Edits to a nanobody designed against a Streptomyces DUF4232 domain-containing protein

The target was a DUF4232 domain-containing protein from Streptomyces, with this sequence: MFRFEVYAHAPNDHVVIKAVNTSSTRSCLVYNHPLIRFGGAKDPLPLLKGSNVMGGDVETVRPKGAVWASIPTATAAQKGSGKKTYATVEFSGSDLNGAPKGPPQRVDFRNAPVAVGASQVTYWQSTLNRAESYTKPKG

The starting nanobody, numbered sequentially along the chain, was: QVQLVESGGGLVQPGGSLRLSCAASRSLSDFSLVGWYRQAPGKERESVASHLSSGRINYADSVKGRFTISRDNAKNTVYLQMNSLKPEDTAVYYCTTADRRTDFLSWGQGTQVTVSS

The predicted pose of the binder on its target:
């Protein structure tokens, strides 16, 4: 059982997706990358190539633990891309076909709209720092 | 529910080999992942090798090229061939499955592997 949280970072240079394992006793697997759609987007964001984790496309999440993914958004912010007021997030299944393993969860940003543009999302990462290392602008 | 029974552990000299087996009480097709975790004294349990239902196989970096996971679906059995063993491979090795529906992990009772002169 997981809860999704989505954070935009000022000055809108990346977005972080966090999935929290709410079980106090059971470890759980997550696969590949989050399937996330901003606004009414038809397709989820594509994978950011090169964001592989050690051990491939599967992460183990301990009880009360978390995994993170990140989306670079600095280009969208600089271009003034249209801001979105919500996203839907769901897990990818274990199969290579990318079939979602629902249900999708809606996250609303009405008070803090997000510019994403044509961007990509990382694989799930075991730490926040690792997820952000793929999407934070350099210095 | 699933019962997982490991075997094949023991004492071995550095550079030696062992083959671990895991008998599952259900068809391996029931799982999104079958694999092996290990826990050394004073350390957290860590993934060693996994075989996903998609056919993909993952290894920890520390065992790549030395360990091989395989499975026999007809016998509901998962194997771990461990070659070129090192003292740092000393641990209790657990057979592991993830339920296809829930993705929750299950473990067996473990089998001790000791690599020592």
């Amino acid at each position: 059982m997981f809860r999704f949280e989505v954070y935009a970072h000022a000055p809108n240079d990346h977005v972080v997706i966090k999935a929290v394992n709410t079980s106090s006793t059971r470890s759980c697997l997550v696969y590949n990358h989050p399937l996330i759609r901003f606004g009414g987007a038809k397709d989820p964001l594509p994978l950011l190539k090169g964001s592989n984790v050690m051990g491939g496309d599967v992460e183990t999440v301990r009880p009360k633990g978390a995994v993170w993914a990140s989306i670079p958004t600095a280009t969208a912010a600089q271009k003034g891309s249209g801001k979105k007021t919500y996203a839907t997030v769901e897990f990818s299944g274990s199969d290579l076909n990318g079939a979602p393993k629902g249900p999708p969860q809606r996250v609303d940003f009405r008070n803090a709209p997000v510019a994403v543009g044509a961007s990509q999302v990382t694989y799930w990462q075991s730490t926040l720092n690792r997820a952000e290392s793929y999407t934070k602008p350099k210095g | 529910q699933v019962q997982l029974v490991e075997s094949g552990g023991g004492l071995v000299q550095p550079g030696g080999s062992l083959r671990l087996s895991c008998a599952a009480s259900r068809s391996l097709s029931d799982f999104s992942l079958v694999g092996w975790y290990r826990q050394a004294p004073g350390k957290e349990r860590e993934s060693v090798a996994s075989h996903l239902s998609s056919g993909r196989i993952n290894y920890a970096d520390s065992v790549k090229g030395r360990f091989t996971i395989s499975r026999d679906n007809a016998k509901n059995t998962v194997y771990l061939q461990m070659n070129s063993l090192k003292p740092e491979d000393t641990a209790v090795y657990y057979c592991t499955t993830a339920d296809r529906r829930t993705d929750f992990l299950s473990w067996g009772q473990g089998t001790q592997v000791t690599v020592s002169s």

All structures and outcomes described here are computational predictions, and none was measured in the laboratory.

The first candidate combined Asn58Leu in CDR2 with Asp103Glu in CDR3, and its predicted affinity rose relative to the starting design. Asn58 had lain against the target's Gly55 and hydrogen-bonded to its Asp57, whereas leucine made a nonpolar contact with target Val58. Glu103 kept the aspartate's backbone pairing with target Leu29, hydrogen bond and packing with Tyr31, and salt bridge to Lys101, while its longer side chain also rested against Leu29 and Lys101. Elsewhere, binder Phe104 reached target Ser23, and binder Leu52 and Arg56 eased away from target Tyr31 and Asp57, respectively. Added packing around an intact polar network may explain the gain, though neither edit could be credited alone. This candidate became the parent sequence.

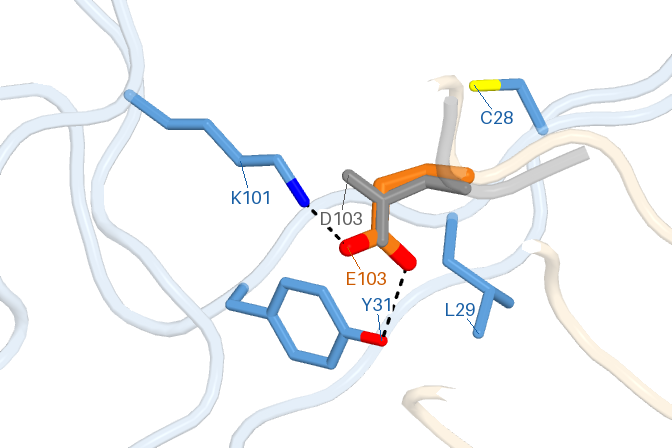
Asp103Glu beside target Leu29, Tyr31 and Lys101, with the old side chain in gray, the new one in orange and target residues in blue. Throughout, dashed lines are the polar contacts of just the one model drawn; a bond that most other predictions lack is treated as absent in the text.

With Leu33Met in CDR1 and Phe104Tyr in CDR3, predicted binding appeared enhanced over the parent sequence. Methionine lay against target Leu29, as leucine had. Tyr104 preserved the ring's contacts with target Ser23, Arg26 and Cys28 and added a hydrogen bond to the backbone of Met1. Tyrosine offers a hydroxyl without giving up the aromatic surface, a plausible source of the gain, although methionine may also have contributed. Both edits were carried forward.

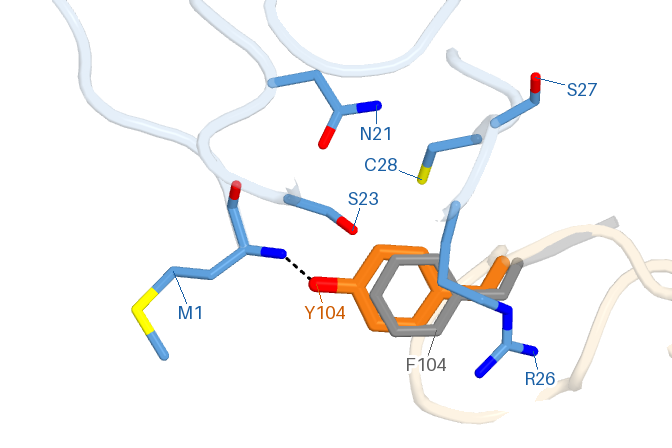
Phe104Tyr with target Met1, Ser23, Arg26 and Cys28.

Ser32Val in CDR1, together with Thr102Gly in CDR3, was predicted to reduce affinity sharply. Binder Ser32 had hydrogen-bonded to target Tyr31, while Thr102 had only grazed target Cys28. The candidate could not be placed reliably on the target, so its contacts were unknown. Valine lacks serine's hydroxyl, and glycine could have loosened CDR3, so either might have been responsible. The parent sequence was kept.

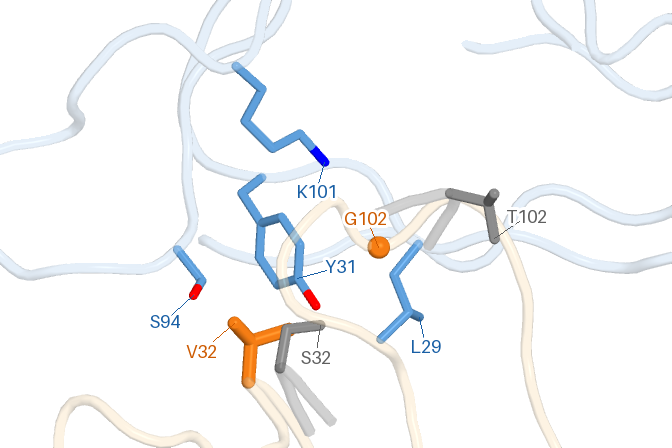
Ser32Val and Thr102Gly with target Leu29, Tyr31, Ser94 and Lys101.

Pairing Ser32Arg in CDR1 with Leu52Ile in CDR2 was strongly unfavorable for modelled binding. Arg32 gave up the hydrogen bond to target Tyr31, leaned on Ser94 and brought a positive charge close to the target's Lys101. Ile52, like the leucine, only brushed target Tyr31 and Val58, and it also skimmed Ser94. The lost bond and likely charge repulsion pointed toward position 32, without clearing the isoleucine. Neither edit was retained.

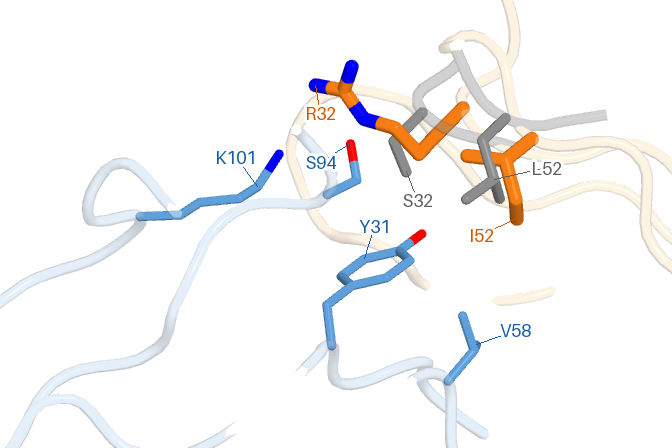
Ser32Arg and Leu52Ile with target Tyr31, Val58, Ser94 and Lys101.

Ser54Gly and Arg56Tyr in CDR2, with Arg100Lys in CDR3, gave a better predicted binder. Tyr56 traded the arginine's salt bridge with target Asp57 for packing against Asp95 and Leu96, and binder Leu52 also settled against Leu96. Position 54 remained at the fringe of target Ser94 and Asp95, and Lys100 kept the backbone hydrogen bond to target Lys101. Binder Glu103 lost its packing against target Leu29. Covering Leu96 with a ring and a leucine may have been worth more than the salt bridge, though the three edits were not separated. All three entered the parent sequence.

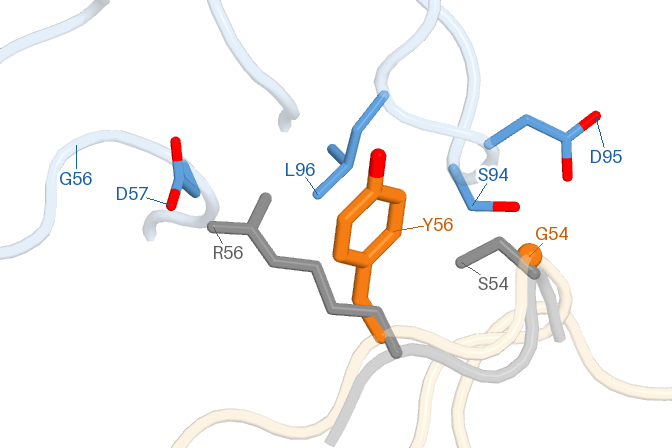
Arg56Tyr and Ser54Gly with target Asp57, Ser94, Asp95 and Leu96.

For the candidate carrying Ser53His in CDR2 and Leu105Phe in CDR3, predicted affinity fell far below that of the parent sequence. Ser53 had hydrogen-bonded to target Ser94. Leu105 had paired its backbone with target Ser27 and nestled against Ser27 and Leu29. No dependable binding arrangement emerged, so crowding by either larger side chain was only a possible explanation. The edits were dropped.

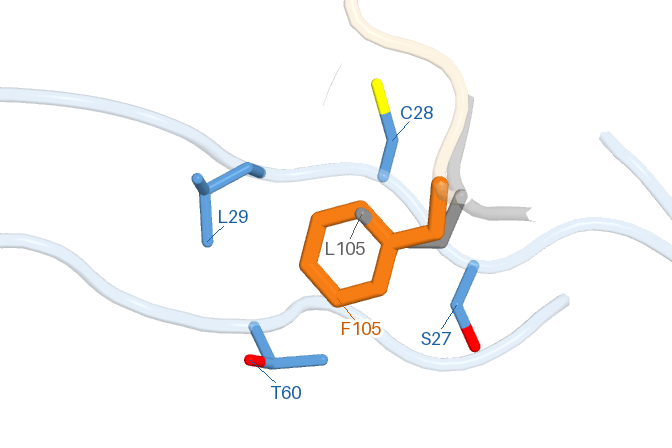
Leu105Phe with target Ser27, Cys28, Leu29 and Thr60.

In the presence of Ser53Tyr and Gly54Phe, both in CDR2, modelled binding appeared diminished. Tyr53 lost the serine's hydrogen bond to target Ser94 and found no lasting contact in its place. Phe54 lay against target Asp95, which glycine had scarcely reached. A nonpolar ring beside an acidic residue apparently offered too little in return, and the parent sequence stood.

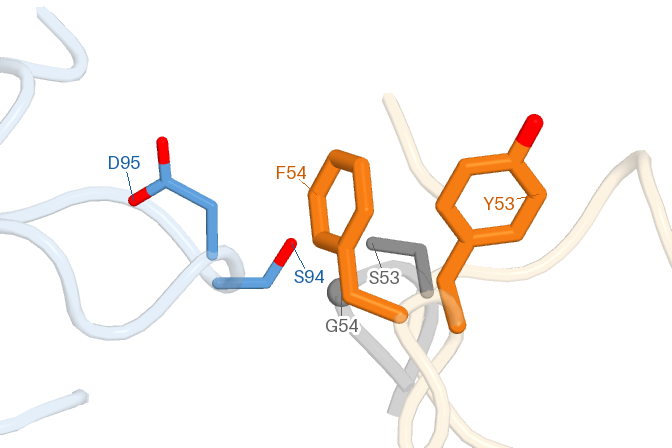
Gly54Phe and Ser53Tyr with target Ser94 and Asp95.

Gly54Phe in CDR2 with Leu105Pro in CDR3 was computed to be a strongly affinity-reducing change. The model found no convincing placement for this candidate. Proline lacks the backbone NH and constrains the chain, so it could have disrupted the pairing between binder position 105 and target Ser27. Phe54 had still allowed a complex in the previous candidate, which made proline the likelier cause. Both edits were discarded.

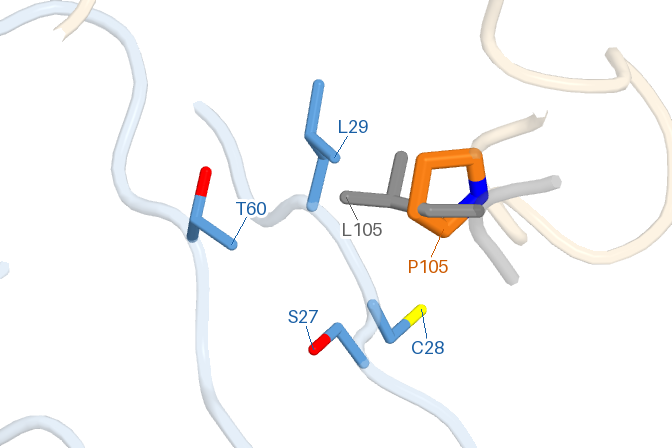
Leu105Pro with target Ser27, Cys28, Leu29 and Thr60.

The combination of Ser32Pro in CDR1 and Ser53Ala in CDR2 was predicted to be highly unfavorable. The serines' hydrogen bonds to target Tyr31 and Ser94 both disappeared, leaving only glancing contacts, and binder Ala98 lost its packing against target Leu29. Since alanine adds no bulk, the result suggested that small size was not enough and that one or both hydroxyls mattered, although proline might also have distorted CDR1. The serines stayed.

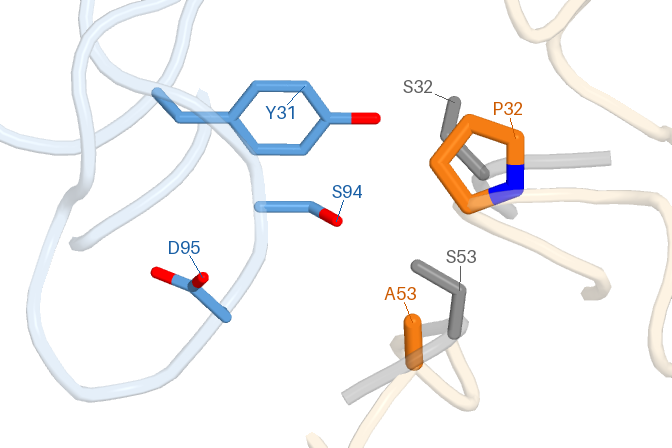
Ser32Pro and Ser53Ala with target Tyr31, Ser94 and Asp95.

Three CDR2 edits, Leu52Glu, Tyr56Leu and Leu58His, produced a much worse predicted binder. In the parent sequence, Leu52 and Tyr56 had covered target Leu96, and Leu58 had met target Val58. The candidate's position on the target was too uncertain to read contacts from. Introducing a charge and a polar ring while removing the tyrosine probably spoiled this largely nonpolar patch, and none of the edits was kept.

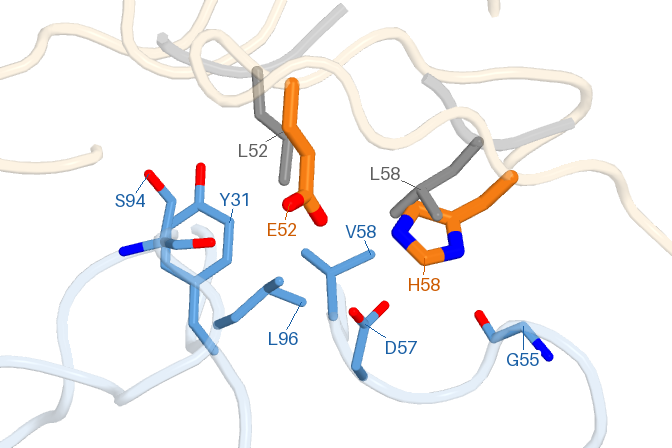
Leu52Glu and Leu58His with target Tyr31, Asp57, Val58 and Leu96.

With Glu103Asn and Leu105Val in CDR3, expected affinity dropped steeply. Both backbone pairings with the target survived, and Val105 still lay against Ser27 and Leu29 while adding Cys28. The shorter, neutral Asn103 touched target Lys101 but lost the salt bridge, along with the hydrogen bond and packing with Tyr31. Binder Leu52 also left target Leu96, and binder Tyr104 left Ser23. Backbone pairing alone seemed insufficient, and the parent sequence was unchanged.

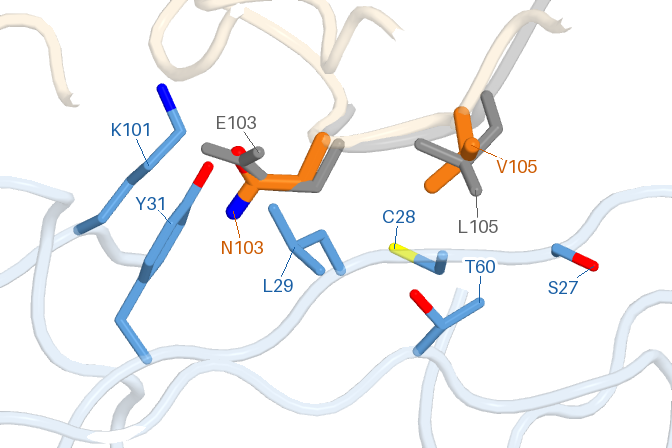
Glu103Asn and Leu105Val with target Ser27, Leu29, Tyr31 and Lys101.

Modelled binding appeared weaker with Gly54Asp and Tyr56Lys in CDR2. Lys56 formed a salt bridge with target Asp57 and a hydrogen bond to the backbone of Ser94, but gave up the tyrosine's packing against Asp95 and Leu96. Asp54 stayed peripheral, near the like-charged target Asp95. Binder Leu52 lost target Leu96, and binder Ser53 lost its bond to Ser94. As with the earlier arginine, a salt bridge from position 56 seemed a poor substitute for covering Leu96, though the aspartate may have shared the blame. The pair was not adopted.

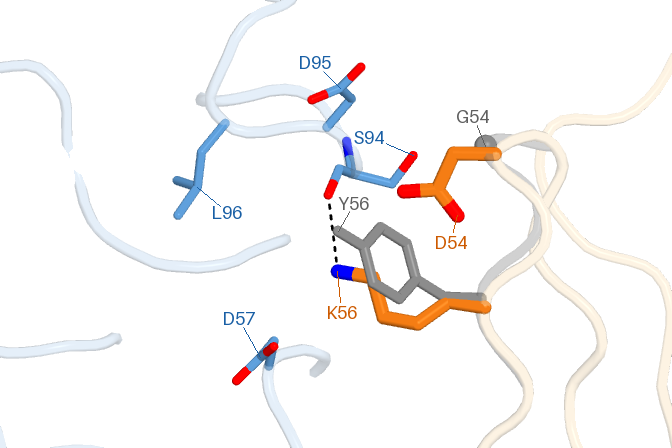
Tyr56Lys and Gly54Asp with target Asp57, Ser94, Asp95 and Leu96.

Leu58Asn in CDR2 with Glu103Asn in CDR3 was predicted to lower affinity greatly. The restored Asn58 lost target Val58 without recovering its original contacts. Asn103 kept the backbone pairing with target Leu29 and rested against Tyr31, but again made neither the Tyr31 hydrogen bond nor the Lys101 salt bridge. The same loss in both Asn103 candidates supported a role for the carboxylate, although each had a second edit. The parent sequence was retained.

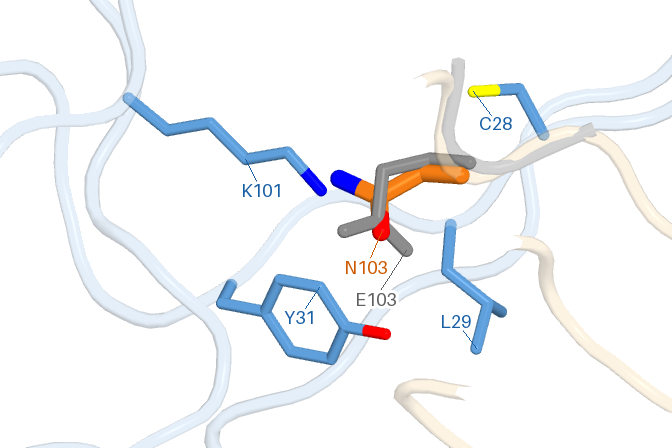
Glu103Asn with target Cys28, Leu29, Tyr31 and Lys101.

Leu58Asn in CDR2 alongside Glu103Tyr in CDR3 was very unfavorable in the predictions. No trustworthy complex was obtained, whereas the preceding candidate, differing only by asparagine at 103, had still yielded one. Tyrosine cannot form the salt bridge to target Lys101, and its ring may also have fitted poorly beside Tyr31. Neither edit went forward.

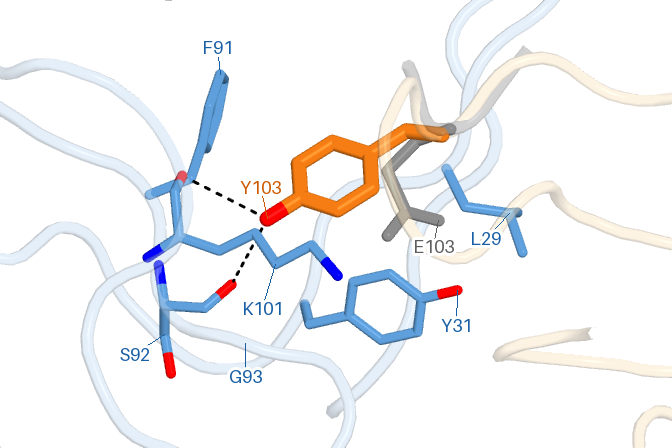
Glu103Tyr with target Leu29, Tyr31 and Lys101.

Tyr56His in CDR2 and Leu105Ser in CDR3 made a far poorer predicted binder. His56 still touched target Leu96 but no longer Asp95. Ser105 kept the backbone pairing with target Ser27 and added another hydrogen bond to that backbone, yet lost leucine's packing against Ser27 and Leu29. The binder's framework Tyr37 also lost its packing against target Thr60. The extra bond apparently could not replace the lost nonpolar surface, and both edits were set aside.

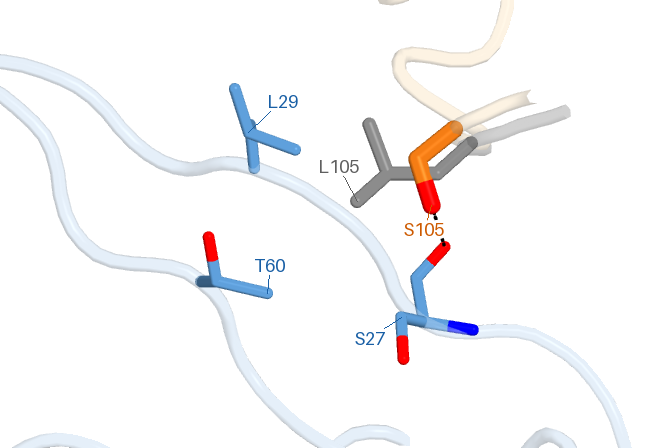
Leu105Ser with target Ser27, Leu29 and Thr60.

For Tyr56His in CDR2 combined with Leu105Phe in CDR3, computed affinity fell far short of the parent sequence. The candidate had no reliable placement, although His56 had allowed one alongside Ser105. Both Phe105 candidates behaved this way, suggesting that the space by target Ser27 and Leu29 did not suit an aromatic ring. The parent sequence remained in place.

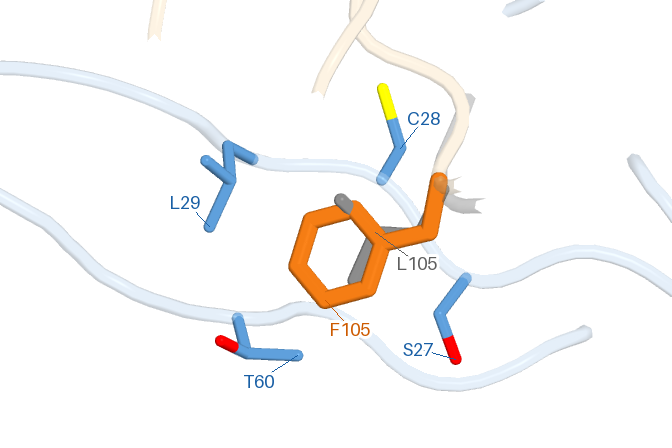
Leu105Phe with target Ser27, Cys28, Leu29 and Thr60.

With Gly54Asp in CDR2 and Thr102Phe and Tyr104Leu in CDR3, predicted binding appeared greatly diminished. Gly54 and Thr102 had made only slight contacts, whereas Tyr104 had engaged target Met1, Ser23, Arg26 and Cys28. The binding arrangement was unresolved, leaving the cause open. Losing the tyrosine's ring and hydroxyl was one plausible reason, and added bulk at 102 was another. These edits were not kept.

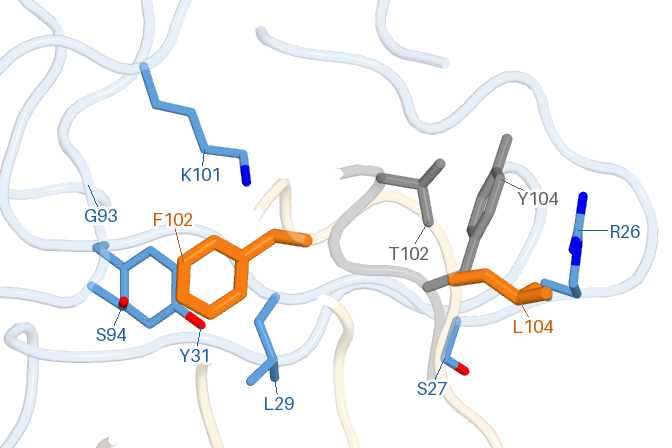
Tyr104Leu and Thr102Phe, laid onto the parent sequence's pose, with target Arg26, Ser27, Leu29, Tyr31 and Lys101.

The best design overall was the fifth candidate, carrying Leu33Met, Ser54Gly, Arg56Tyr, Asn58Leu, Arg100Lys, Asp103Glu and Phe104Tyr. It was predicted to bind far better than the starting design, with a confidently modelled interface.

Its sequence was: QVQLVESGGGLVQPGGSLRLSCAASRSLSDFSMVGWYRQAPGKERESVASHLSGGYILYADSVKGRFTISRDNAKNTVYLQMNSLKPEDTAVYYCTTADKRTEYLSWGQGTQVTVSS

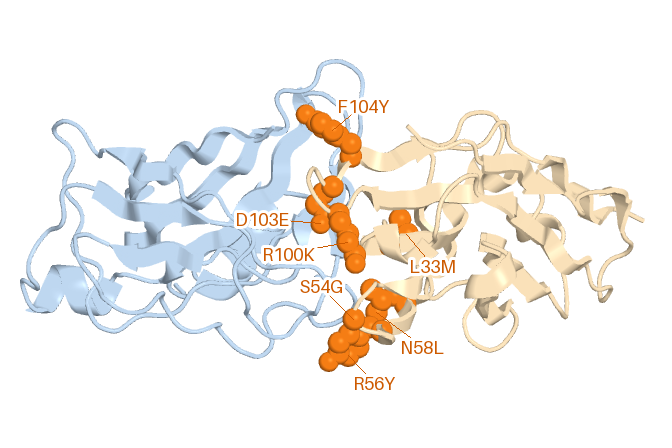
The whole final complex, with the target in pale blue, the binder in pale orange and side chains that differ from the start as orange spheres.

The predictions favored a binder whose CDR3 paired its backbone with target Leu29 and Ser27 through positions 103 and 105. They favored an acid at 103, with glutamate in the best design, to link target Tyr31 and Lys101, tyrosine at 104 against Ser23, Arg26 and Cys28, and leucine at 105 against Leu29. Binder Met33 and Ala98 also covered target Leu29, and Lys100 and Arg101 made backbone hydrogen bonds with target Lys101.

Elsewhere, the models favored serines at binder positions 32 and 53 for hydrogen bonds to target Tyr31 and Ser94, Leu52 and Tyr56 over target Leu96, and Leu58 against target Val58. Framework Tyr37 and Glu44, never edited, engaged target Thr60 and Arg62. The predictions argued against replacing either serine, placing a positive charge at 32, neutralizing 103, trading the CDR2 packing for charged residues, or putting phenylalanine, proline or a smaller side chain at 105. Every candidate carried several edits, so these preferences were better supported as a pattern than at any single position.